The starting design was a 65-residue minibinder that lay against its target, a thioredoxin from Bacteroidota, using two helices and their neighbouring loops.

Target sequence: MLLLFSTLNYQKMNLANKIESDQLTMINFHASCCGPCIAMKPHLDQTIANYGEAIHYERVDIDQNPGLAEIFEIRGVPTTMLFKKGQLKWRHSGVLSSQQLTEIVNENL

Starting design: QNFRELSREEIRRIVRKLLEEYPDDPEGQKEAIENGDMVMAVLKSPEQVRWFKEVGEEELEELRR

The binder's first helix ran along target residues Asn65 to Ile71, with salt bridges to the target's Glu70 and Lys12. Its second helix set Val39, Val42 and Leu43 against a largely nonpolar target surface that included Ala16, Ile19, Phe72 and Phe83. All structures and binding effects described here were inferred by computation, not observed in experiments.

Against the target, the L43G variant was predicted to perform far worse than the starting design, which remained the running best. Leu43, on the binder's second helix, had rested against target Phe72 and Phe83, whereas the glycine variant could not be placed with confidence. Glycine both removes the hydrophobic side chain and makes a helix less stable, and either effect may have contributed.

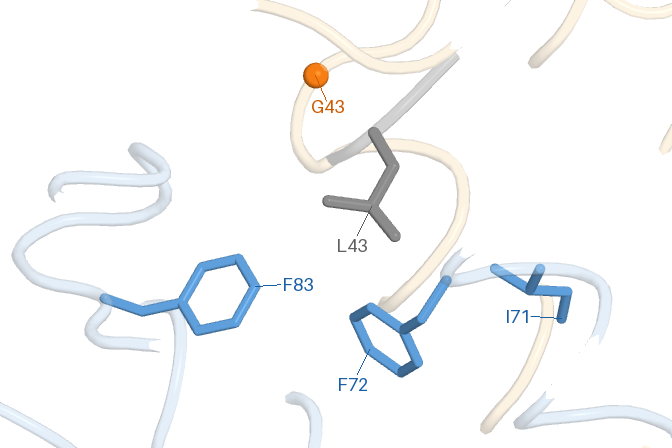
L43G beside target Ile71, Phe72 and Phe83, with the old side chain in gray, the new residue in orange and target residues in blue. Each close-up shows one of several predicted models, with close polar atoms joined by dashes; the text counts only contacts that most of the models share.

The next design carried K17L, and it was a far tighter predicted binder, becoming the running best. Lys17 in the binder's first helix had formed a salt bridge with target Glu70. Leucine lay against target Pro66 and Gly67 instead, and binder Arg4 gained packing against target Glu73. Covering this patch with a nonpolar group was probably worth more than an ion pair competing with water.

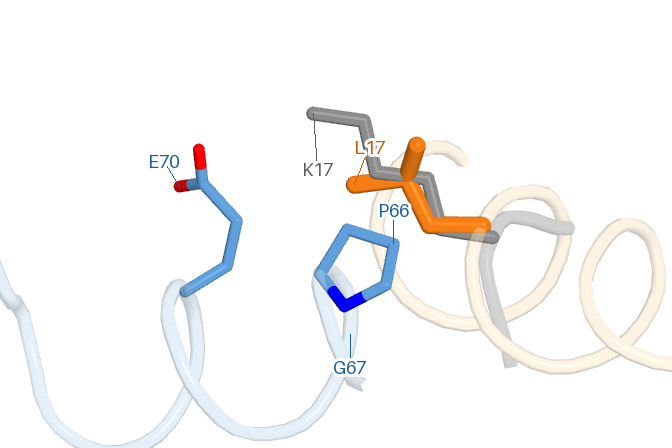
K17L with target Pro66, Gly67 and Glu70.

Following V42I, the binder was expected to bind far less tightly, and the substitution was dropped. Val42 on the binder's second helix had fitted against target Ile19, Glu20 and Gly86, but no reliable pose emerged with isoleucine. The contacts did not explain so large a cost for one extra carbon.

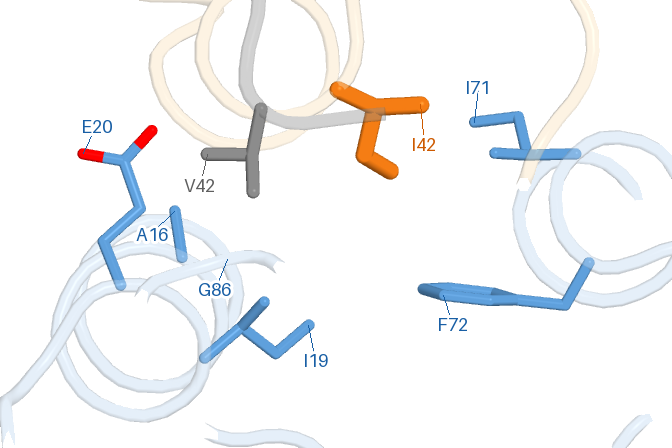
V42I among target Ala16, Ile19, Glu20 and Gly86.

The Q1Y/V42L variant also performed far worse than the running best in the prediction. The binder's N-terminal Gln1 had only grazed target Leu88, while its Val42 sat well within the interface. With both replaced, the binding arrangement became uncertain. A poor fit of the longer leucine was plausible, but could not be separated from an effect of the tyrosine.

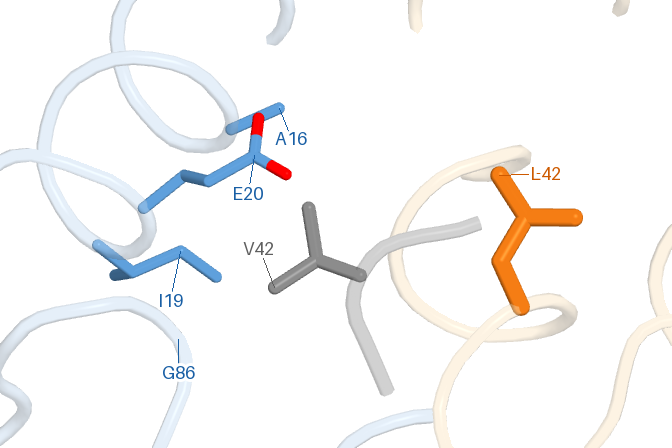
V42L laid onto the earlier design's pose, near target Ala16, Ile19, Glu20 and Gly86.

When E31K was evaluated, the resulting binder was predicted to be about as tight as the running best, and it was not kept. Glu31 on the binder's second helix had leaned on target Asn9 and hydrogen-bonded to it, whereas lysine scarcely reached it. Neither that bond nor the negative charge seemed essential.

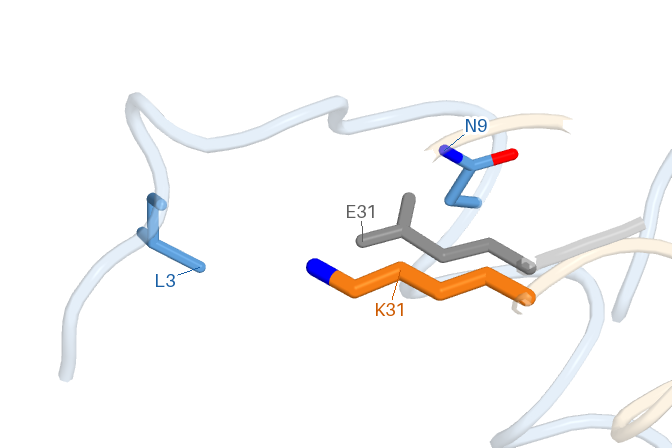
E31K with target Leu3 and Asn9.

After Y22W/V39W, modelled binding was far weaker than for the running best. The binder's loop residue Tyr22 had brushed target Leu8 and Lys12, and its Val39 had nestled against target Leu68 and Phe72. The double variant had no dependable pose. Tryptophan may have been too bulky for the space valine occupied, although neither substitution was tested alone.

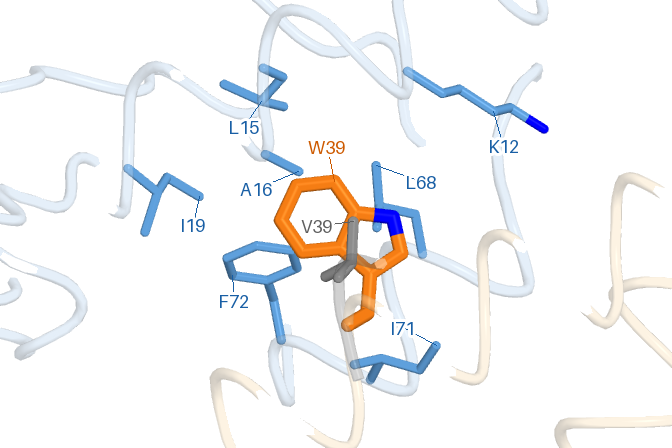
V39W among target Ala16, Ile19, Leu68, Ile71 and Phe72.

The Y22H/M38R variant was predicted to outperform the running best, and both substitutions were carried forward with K17L. Binder His22 made a hydrogen bond to target Lys12, which the tyrosine had met only lightly. On the binder's second helix, Met38 had lain against target Met13 and Ala16, and arginine kept only faint contact with them. The new hydrogen bond offered one explanation, but the gain could be credited only to the pair.

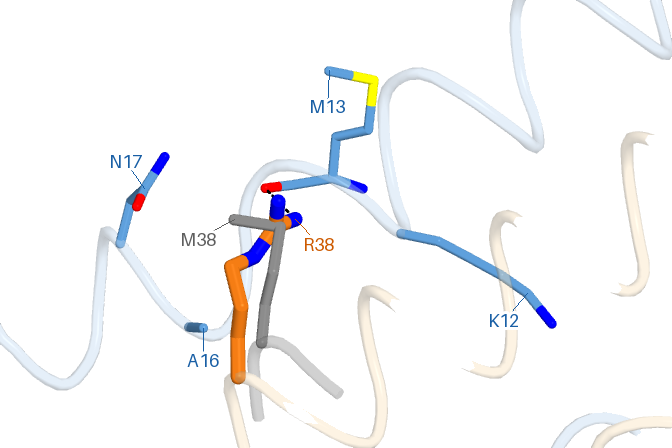
M38R beside target Lys12, Met13, Ala16 and Asn17.

V42I was then evaluated on this new background, giving about as tight a predicted binder as the running best. Isoleucine retained valine's contacts with target Ile19, Glu20 and Gly86 and added Ala16. Binder Asn35 also reached target Met13, while binder Arg38 settled against target Ala16 and hydrogen-bonded to Asn17. These extra contacts brought no clear advantage, so valine stayed. Given the earlier result, tolerance of isoleucine apparently depended on the rest of the binder.

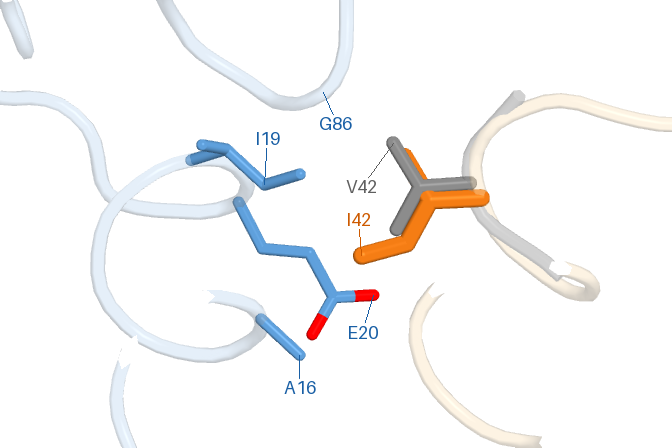
V42I with target Ala16, Ile19, Glu20 and Gly86.

Following E21Y, the binder was expected to hold the target less tightly, and glutamate was retained. Glu21 in the binder's first helix had touched target Asn65 and Pro66 and hydrogen-bonded to the backbone of Gly67. Tyrosine lay against target Gln64 instead, and binder Val42 picked up target Ala16. A carboxylate is a good partner for a backbone NH, so losing that bond probably outweighed the new packing.

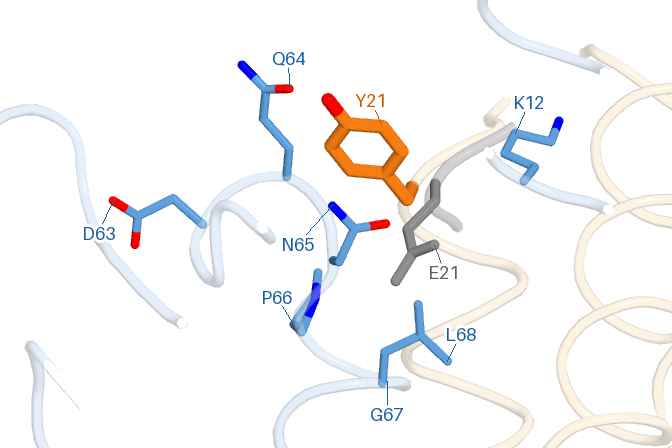
E21Y near target Lys12, Gln64, Asn65, Pro66 and Gly67.

Against the target, the N35A variant was computed to perform better, and it became the running best. Asn35 on the binder's second helix had contacted target Lys12, whereas alanine fitted against target Asn9, Lys12 and Met13. Binder Leu18 gained contact with target Lys12, and binder His22 now met target Asn9 and hydrogen-bonded to it. A small, helix-favoring side chain may have let the two surfaces sit closer together.

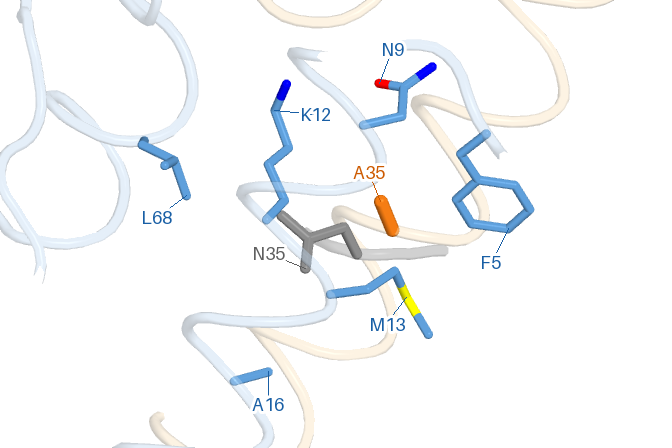
N35A among target Asn9, Lys12, Met13 and Ala16.

The design with L17H/E21H came next and was a far looser predicted binder than the running best. Binder Leu17 had rested on target Pro66 and Glu70. Binder Glu21 had touched target Pro66, paired with Lys12 and bonded to the Gly67 backbone. No trustworthy pose was found with the histidines, which probably reproduced neither the aliphatic packing nor the negative charge. Their separate costs were unknown.

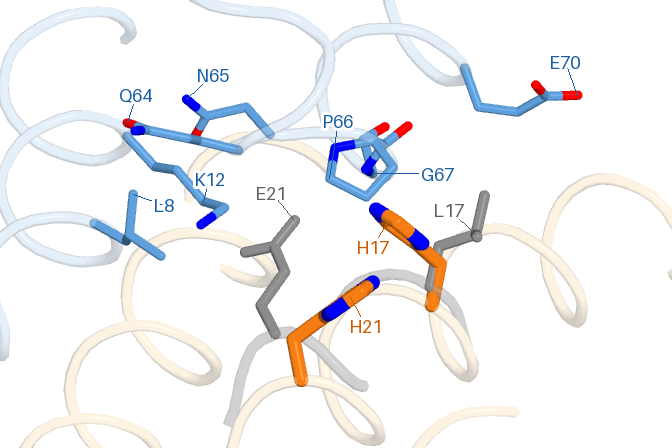
L17H/E21H laid onto the earlier design's pose, with target Lys12, Pro66, Gly67 and Glu70.

With L17E/V39E, the binder was predicted to bind far less tightly than the running best. Its Leu17 had covered target Pro66 and Glu70, and its Val39 had sat among target Lys12, Leu68, Ile71 and Phe72. The variant's position on the target was unresolved. Repulsion from target Glu70 and burial of a charge among hydrophobic side chains were both plausible causes.

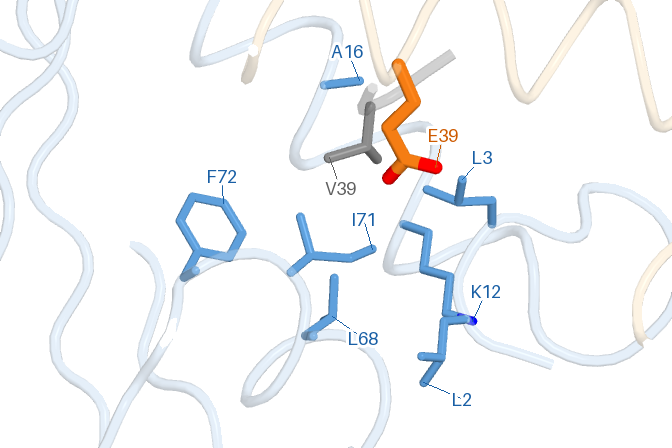
V39E with target Lys12, Leu68, Ile71 and Phe72.

The V42K variant was modelled as performing far worse than the running best. The binder's valine had packed against target Ile19 and Glu20, and lysine yielded no convincing complex. Although target Glu20 offered an opposite charge, the site appeared to prefer a compact nonpolar side chain.

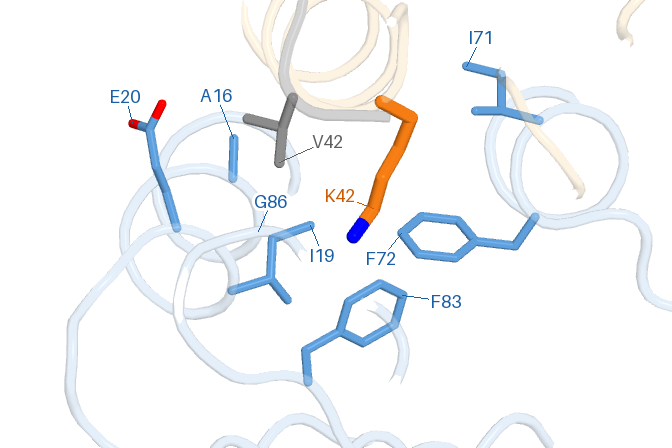
V42K laid onto the earlier design's pose, near target Ile19, Glu20, Phe72 and Phe83.

Evaluation of F3L/I14K gave a far looser predicted binder than the running best. Phe3 in the binder's N-terminal loop had contacted target Phe72, Glu73, Met81, Phe83 and Leu88, and Ile14 in its first helix had met target Glu70 and Ile71. Neither replacement kept a consistent contact, and the binder shifted. Its Arg4, Arg13 and Leu17 lost interactions with target Glu73, Glu70 and Pro66, respectively. One or both of the original hydrophobic residues likely anchored the pose.

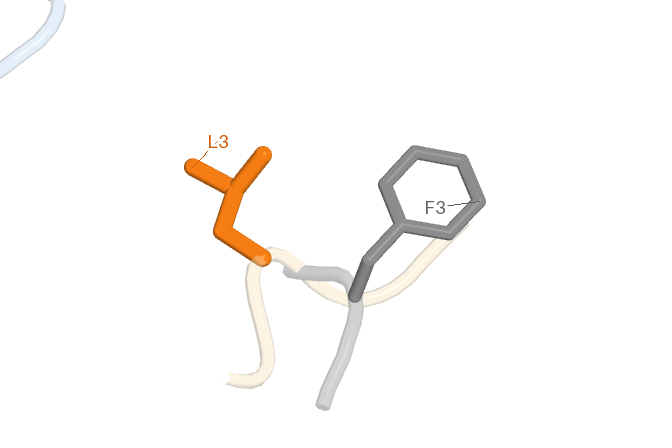
F3L with the old binder laid onto the new pose, and no target residue near enough to be drawn.

Following A32L/R38M, binding was expected to be far weaker, and neither substitution was kept. Ala32 on the binder's second helix had just grazed target Asn9, while leucine pressed on Asn9 and Lys12. Binder Met38 preserved arginine's packing against target Met13 and Ala16, but not its hydrogen bond to Asn17 or salt bridge with Glu20. Binder His22 and Gly28 lost their hydrogen bonds to target Asn9, although binder Glu31 gained one. Either set of lost polar contacts could have mattered.

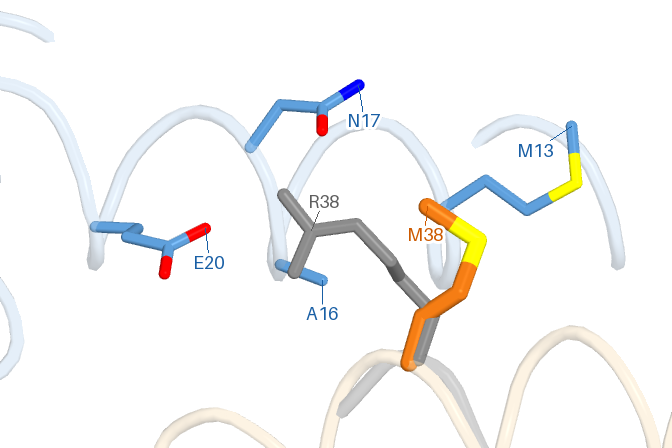
R38M beside target Met13, Ala16, Asn17 and Glu20.

The R4P variant was predicted to perform on par with the running best and was not adopted. In the binder's N-terminal loop, proline kept arginine's packing against target Glu73 but lost the backbone hydrogen bond to it. It also removed a positive charge close to target Arg75. These effects may have cancelled, or both may have been small.

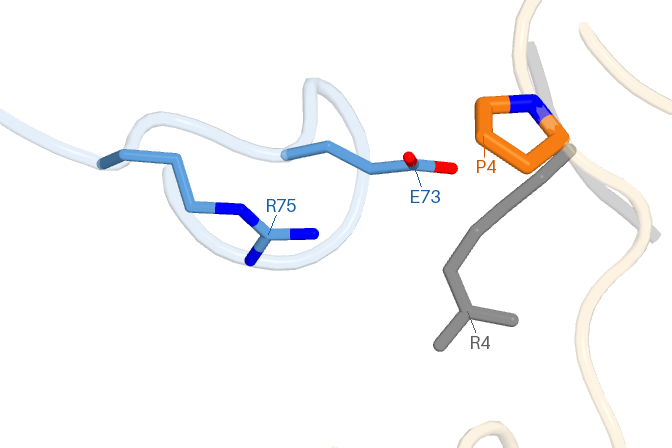
R4P with target Glu73 and Arg75.

R13Y was evaluated next, and the computed binding was about as tight as that of the running best, which stayed unchanged. On the binder's first helix, tyrosine replaced a salt bridge to target Glu70 with packing against the same residue. Binder Lys44 also lost its hydrogen bond to the backbone of target Ile71. The salt bridge therefore seemed replaceable.

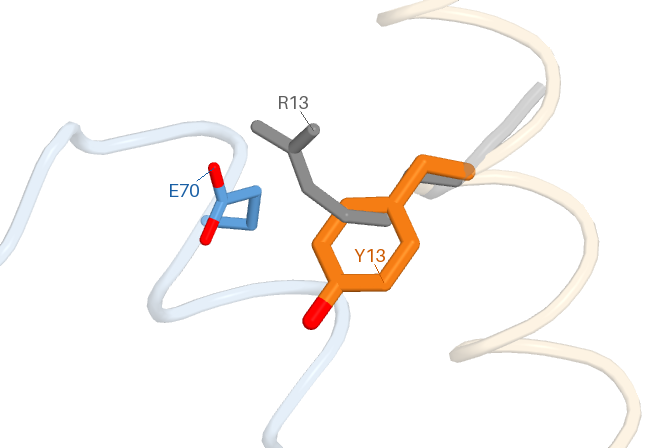
R13Y beside target Glu70.

After A32L alone, the binder was predicted to bind far less tightly than the running best. Where alanine had hardly reached target Asn9, leucine again pressed against Asn9 and Lys12. Binder His22 lost its hydrogen bond and packing with target Asn9, and binder Ala35 lost contact with it too. Leucine was thus enough to cause a large loss without R38M, probably by crowding its neighbours away from the target.

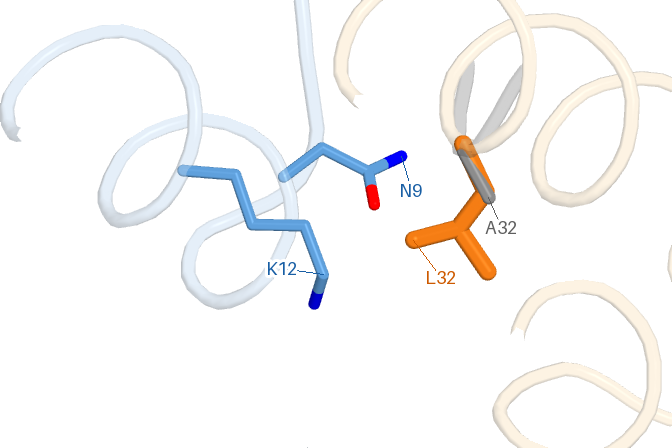
A32L with target Asn9 and Lys12.

The best design overall carried K17L/Y22H/N35A/M38R. It was predicted to bind far better than the starting design, with a confidently modelled interface.

Final design: QNFRELSREEIRRIVRLLLEEHPDDPEGQKEAIEAGDRVMAVLKSPEQVRWFKEVGEEELEELRR

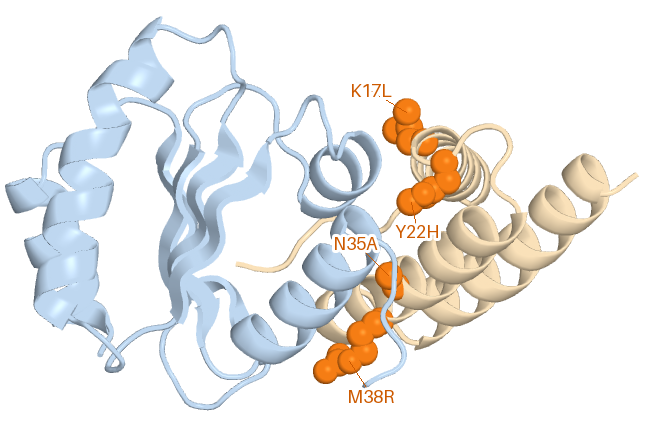
The whole final complex, with the target in pale blue, the binder in pale orange and side chains that differ from the start as orange spheres.

Taken together, the predictions favored well-fitted hydrophobic side chains over the target's Ile19, Ile71, Phe72 and Phe83. Binder Leu43 and Val42 had direct support from single substitutions, while the evidence for Phe3, Ile14 and Val39 came from paired ones. Near target Pro66 and Gly67, they favored leucine at binder position 17 and a hydrogen-bonding glutamate at 21. Opposite target Asn9 and Lys12, they favored small residues, with alanine at binder positions 32 and 35. Binder His22 and Arg38 helped as a pair, and both made polar contacts in the final design.

Binder positions 4, 13 and 31 each tolerated the one substitution tried. The predictions argued against stripping the side chain from position 43, adding bulk at 32, placing tyrosine at 21 or placing lysine at 42, where even isoleucine was neutral at best. Less directly, they also disfavored a bulky or charged residue at 39.